Designing an antibody against ribosomal protein bS18

The surface our antibody covers on small ribosomal subunit protein bS18 is a helix bearing arginines and leucines, the hydrophobic loop that follows it, and a tyrosine from a neighbouring loop. All the structures and outcomes here come from computation, and none has been measured.

Here is the target: MTYFRKRLSPIKPGEPIDYKDVELLRKFITERGKILPRRITGLTSQQQRALTRSIKRARLLALLPFVNKEG

And here is the starting antibody Fv: VH: QVQLVQSGAEVKKPGASVKVSCKASGYNFAEYLINWMRQAPGQGLEWMGWIILDYGEKTYADKFQGRVTFTLDTSISTAYMELSRLRSDDTAVYYCARNLGDGTGLKYWGQGTLVTVSS VL: DVVMTQSPLSLPVTLGQPASISCRSSQSLLLSYGYTSLHWYLQKPGQSPQLLIYLVSNRLSGVPDRFSGSGSGTDFTLKISRVEAEDVGVYYCMQILNGRITFGQGTKLEIK

Numbering is sequential along each chain. I call binder residues heavy or light, so all others belong to the target. At the start, heavy L33 and heavy W50 cover the leucine pair L60 and L61. Heavy I52 and heavy Y55 lie against R57, heavy E57 hydrogen bonds to Y19, and light Y33 and light Y35 rest on P65.

In trial 1, the variant with heavy A30T, heavy E31D, heavy G101D and light N58K keeps about the same predicted affinity. These positions at most graze the target, which may be why so little changes. The new lysine just reaches N68, while heavy L33 loses its packing on L61. We stay with the starting design.

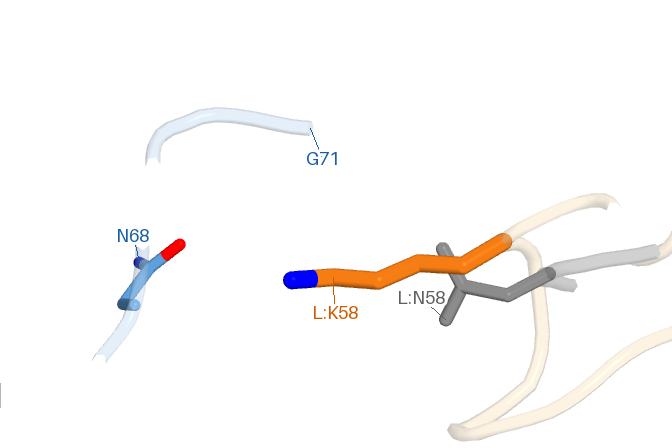
Light N58K near target N68 and G71, with the old side chain gray, the new one orange and target residues blue. These views use one predicted model apiece and draw its polar contacts as dashes; the text follows the consensus of the predictions, so the two can differ.

What heavy E57S and light N58Q do to predicted binding in trial 2 is leave it about as is. Light N58 has no steady contact to lose, but heavy E57 bonds to Y19, so that glutamate seems dispensable here. The variant cannot be placed reliably, and we do not keep it.

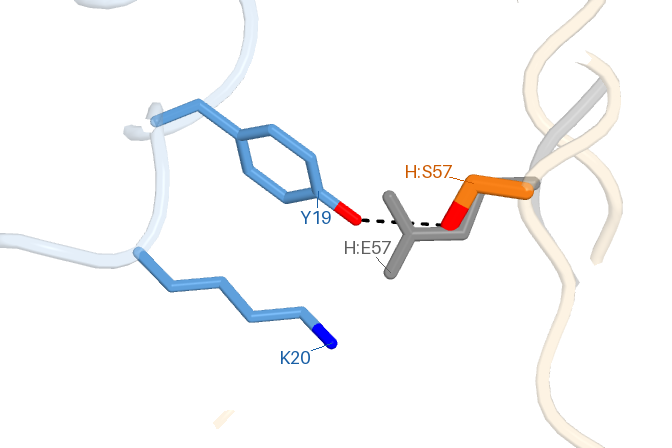
Heavy E57S beside target Y19 and K20.

Following heavy Y55E, light Y33V and light S37V in trial 3, computed affinity decreases relative to the best design so far. The original tyrosines lie against R57 and P65 respectively, and the serine skims A62. Losing two broad rings may cost packing, though the new contacts are uncertain.

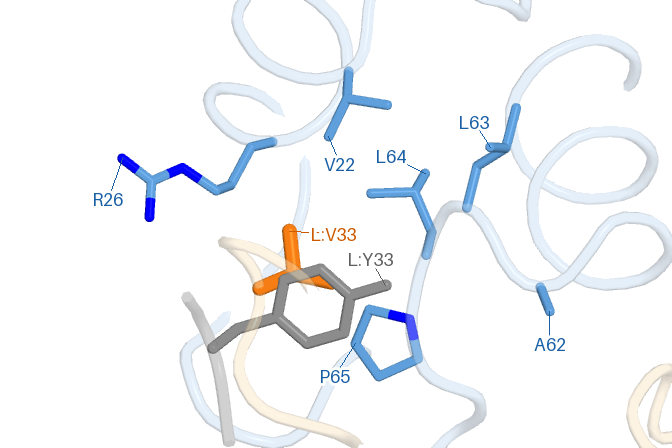
Light Y33V with target R26 and the loop from A62 to P65.

Swapping in heavy Y55F and heavy N99D, in trial 4, is expected to leave a weaker binder. The first removes a hydroxyl from the ring against R57, and the second puts a charge on a residue that brushes L60. Charge beside a leucine could be costly, but we have no dependable structure to check.

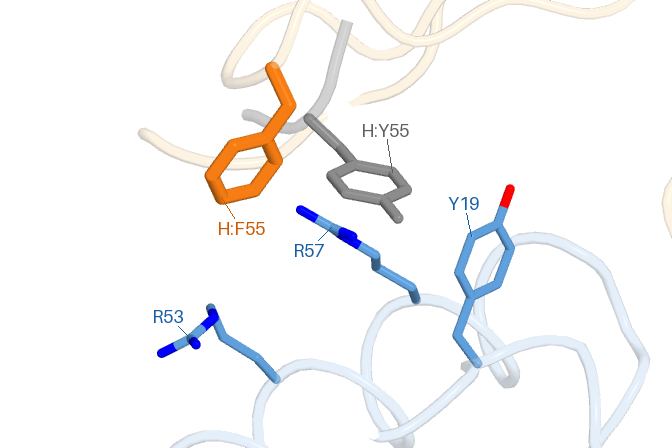
Heavy Y55F among target Y19, R53 and R57.

In trial 5, the prediction places heavy E57D with light Y33N below the best design so far. The acid that reaches Y19 gets shorter, and the ring on P65 becomes a small amide. The binding geometry is unresolved, but since heavy position 57 tolerates serine in trial 2, I suspect the lost ring.

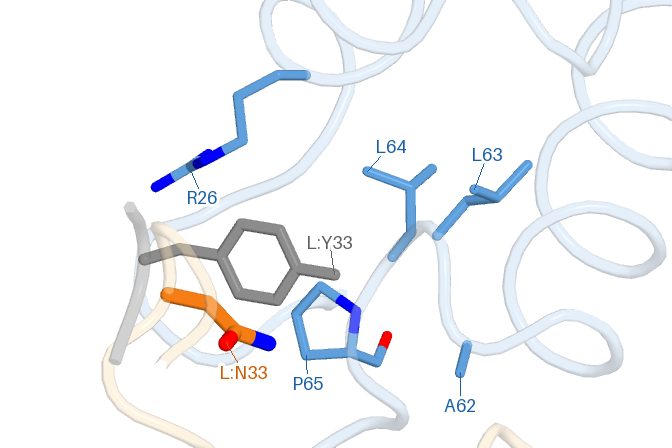
Light Y33N, laid onto the earlier design's pose, near target R26 and A62 to P65.

The trial 6 variant, heavy Y55I with heavy T104A, gains predicted affinity. Isoleucine keeps the packing against R57, whose hydrocarbon stem can suit an aliphatic partner. Alanine trades threonine's packing on A62 for glancing contact with L60, A62 and F66. Smaller side chains may let the surfaces settle together, though we cannot credit either alone. Both are carried forward.

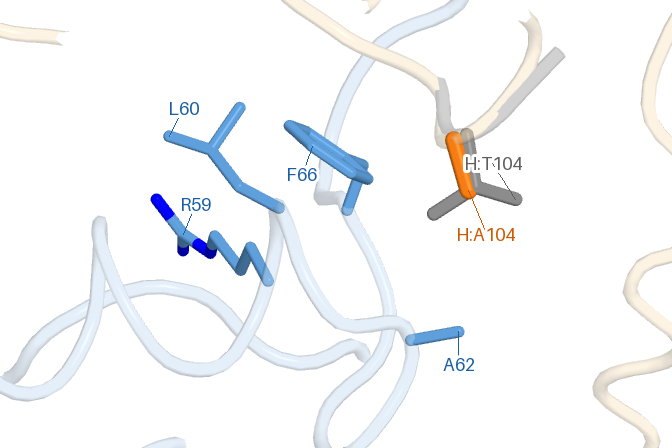
Heavy T104A facing target R59, L60, A62 and F66.

In trial 7, the modelled effect of heavy D102L and heavy G103Y is to weaken binding greatly. Beforehand, the aspartate rests against F66 and the glycine just meets it. The added bulk might crowd this part of heavy CDR3, but no trustworthy arrangement emerges to show it.

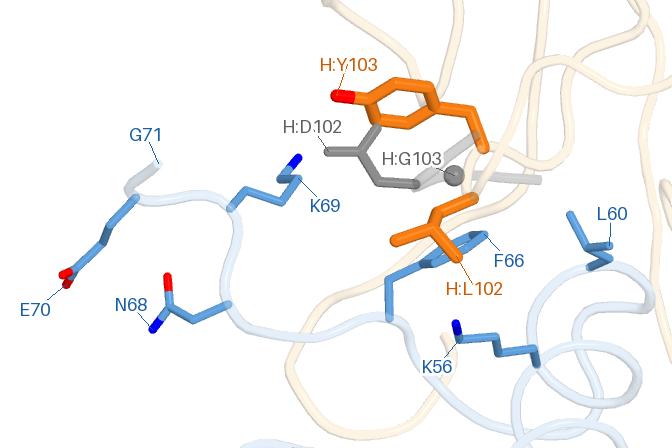
Heavy D102L and heavy G103Y near target L60, F66 and N68 to G71.

With heavy D54E, heavy I55F and heavy G103N in trial 8, predicted affinity falls sharply from the best design so far. In that design, heavy D54 forms a salt bridge with R57, heavy I55 leans on the same arginine, and heavy G103 grazes F66. Enlarging both arginine partners may spoil their fit, although the variant's placement is uncertain.

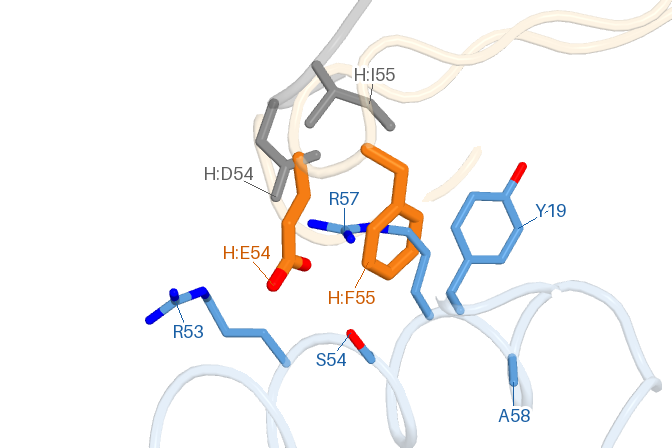
Heavy I55F and heavy D54E, laid onto the earlier design's pose, around target Y19, R53 and R57.

Trial 9 swaps in heavy E57L, heavy D102E and light Y33E, leaving a much weaker binder by prediction. Leucine cannot reproduce the hydrogen bond from heavy E57 to Y19, or the salt bridge it now makes with K20. The acid against F66 lengthens, and light Y33, which lies on P65 and target E31, becomes an acid that E31 could repel. Without a reliable structure, these remain possibilities.

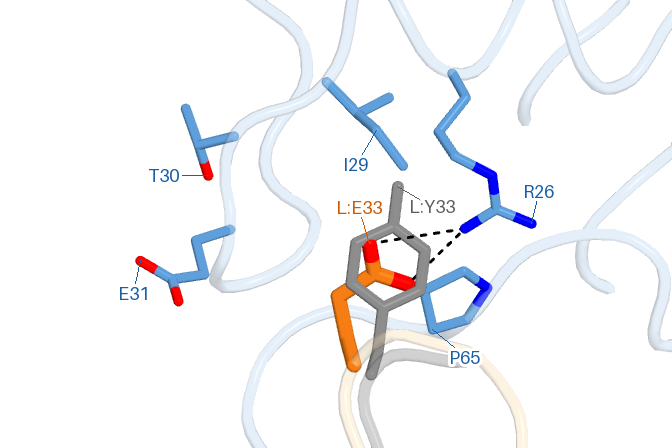
Light Y33E with target R26, E31 and P65.

For trial 10, computation puts heavy D54E, heavy E57D and light S37N below the best design so far. Heavy E54 keeps the bridge to R57, and heavy D57 still bonds to Y19 but loses K20, perhaps for lack of reach. Light N37 sits more firmly on A62 than serine does, and heavy I55 picks up Y19, yet the added packing brings no net benefit.

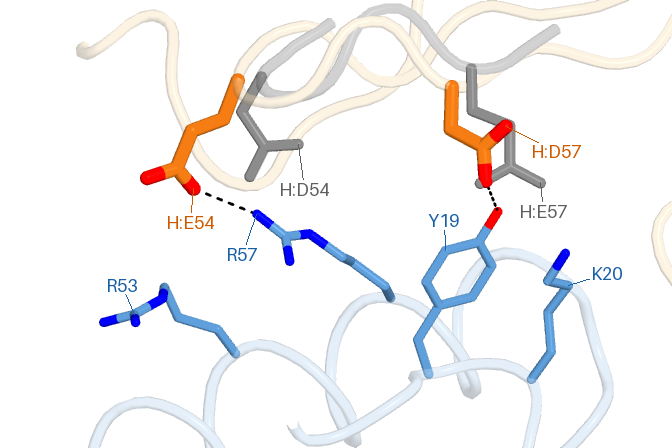
Heavy E57D and heavy D54E opposite target Y19, K20, R53 and R57.

In trial 11, the variant carrying heavy L100A, heavy G101D, heavy G103N and light S61N gains computed affinity. Heavy position 100 gives up a faint contact with L60, the two former glycines still only brush F66, and light position 61 stays clear of the target. These contacts do not explain the gain. Elsewhere, however, light Y33 acquires hydrogen bonds to the backbone of L63 and L64, suggesting an indirect effect. We keep all four, including heavy G103N, which is also in the losing set of trial 8.

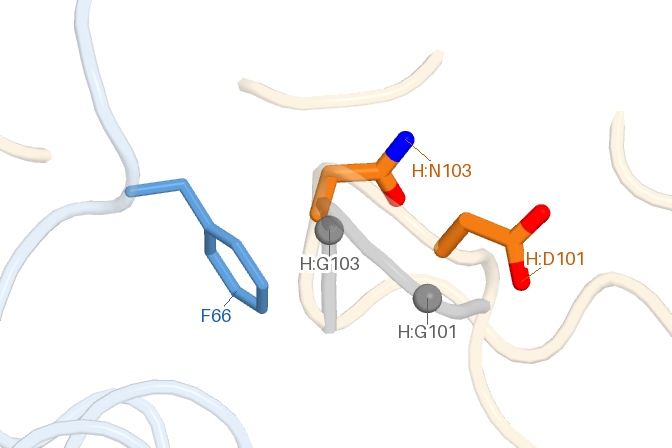
Heavy G103N and heavy G101D beside target F66.

What heavy E31D, heavy G105A and light Y35N do to predicted binding in trial 12 is strengthen it. Heavy D31 still skims L60, heavy position 105 remains without a steady partner, and light N35 gives up the tyrosine's packing on A62 and P65. Meanwhile heavy A104 settles on A62, light Y33 on L63, and heavy I52 on R57. Removing the ring may let others move closer, but that substitution is not tested alone. All three go forward.

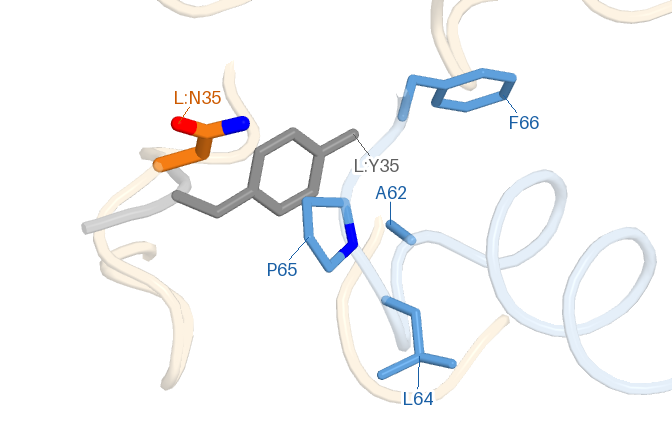
Light Y35N near target A62, L64, P65 and F66.

After heavy I55M, light Y33F, light S37L and light G99V in trial 13, expected affinity drops far below that of the best design so far. Light Y33 now lies along A62 to P65 and hydrogen bonds to the A62 backbone, and phenylalanine has no hydroxyl to offer. The other substitutions alter a partner of R57 and enlarge small residues bordering A62 and L61. Lost bonding or crowding could be responsible, as the new geometry is unclear.

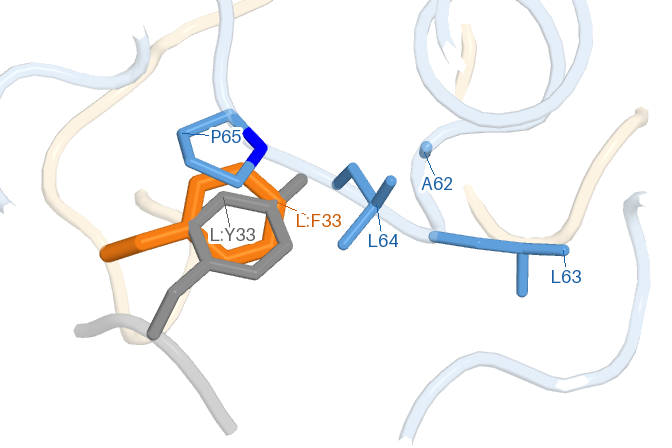
Light Y33F along target A62, L63, L64 and P65.

Swapping in heavy W50V and heavy I55E for trial 14 leaves a far weaker binder in the model. Tryptophan covers L61 and isoleucine lies against R57, whereas neither replacement holds a steady contact. Heavy D54 gains packing on R57, but light Y33 slips off L63. Lost hydrophobic contact is the likely cost.

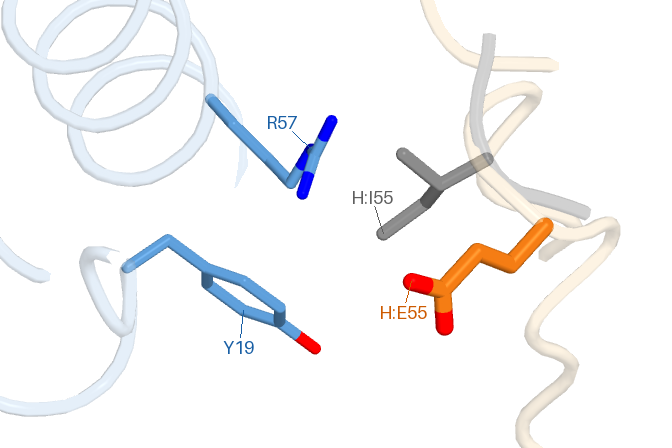
Heavy I55E beside target Y19 and R57.

In trial 15, the prediction ranks heavy W50R, heavy I55E and heavy D102L far below the best design so far. Locally, things look reasonable: arginine still meets L61, glutamate packs against R57 and adds a salt bridge, and leucine rests on K69 where aspartate grazes F66. But heavy Y32 loses its packing on L60, heavy N99 its hydrogen bond to the L60 backbone, and heavy A104 its packing on A62. A new salt bridge apparently cannot repay those losses.

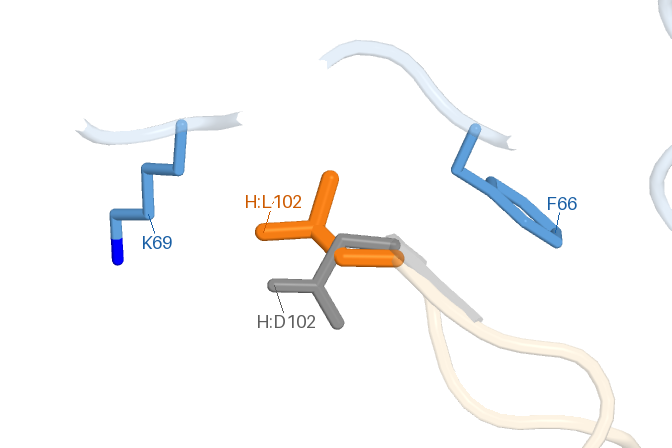
Heavy D102L with target F66 and K69.

The trial 16 variant, with heavy D31G, heavy L33R, heavy I52F and light G99Y, loses a great deal of predicted affinity. Heavy L33 covers L60 and L61, heavy I52 fits against Y19 and R57, and the other two positions only skirt the leucines. Charge on that greasy patch and larger rings around it are plausible problems, though the complex is too uncertain to tell.

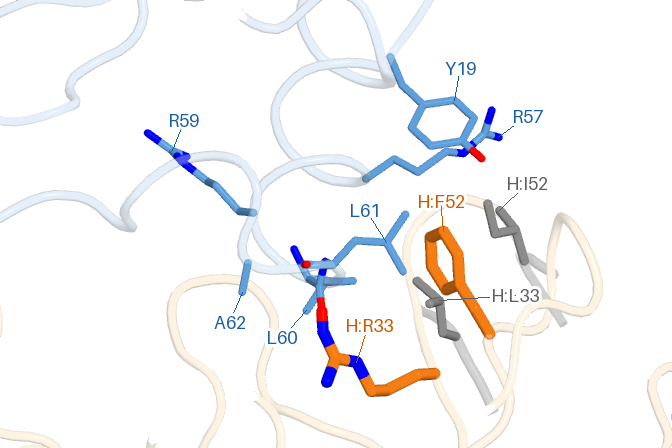
Heavy L33R and heavy I52F facing target Y19, R57, L60 and L61.

So the overall best is the design from trial 12, predicted to bind far better than the start, with moderate confidence in its interface. Its heavy chain carries E31D, Y55I, L100A, G101D, G103N, T104A and G105A, and its light chain carries Y35N and S61N.

Here is its sequence: VH: QVQLVQSGAEVKKPGASVKVSCKASGYNFADYLINWMRQAPGQGLEWMGWIILDIGEKTYADKFQGRVTFTLDTSISTAYMELSRLRSDDTAVYYCARNADDNAALKYWGQGTLVTVSS VL: DVVMTQSPLSLPVTLGQPASISCRSSQSLLLSYGNTSLHWYLQKPGQSPQLLIYLVSNRLNGVPDRFSGSGSGTDFTLKISRVEAEDVGVYYCMQILNGRITFGQGTKLEIK

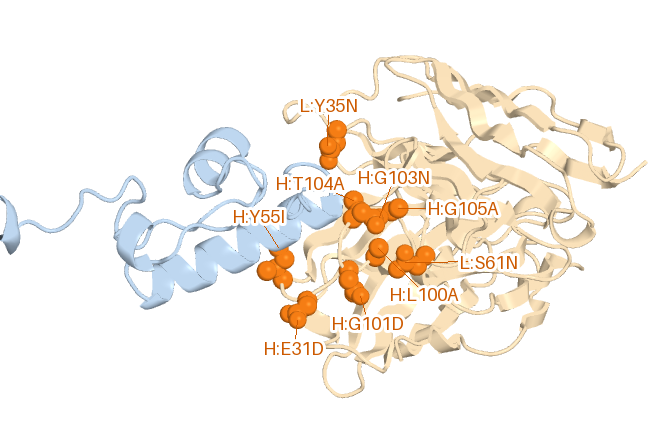
The whole final complex, with the target pale blue, the binder pale orange and side chains that differ from the start as orange spheres.

What does this target want, then? The predictions favor hydrophobic cover for L60 and L61, supplied by heavy Y32, heavy L33 and heavy W50, with heavy N99 bonding to the backbone. Around R57 they favor aliphatic side chains at heavy 52 and 55 and a short acid at heavy 54. Glutamate at heavy 57 reaches both Y19 and K20, although serine is tolerated early on. Along A62 to P65, they favor tyrosine at light 33, with light I96 and a small heavy A104 against A62, while light S32 bonds to R26 nearby.

Because the substitutions always come in groups, the warnings are inferences. The predictions argue against replacing light Y33, shrinking heavy W50, putting charge against the leucine pair, or placing glutamate at heavy 55. They favor designs that keep the hydrophobic patch covered, even when that means giving up a contact at its edge.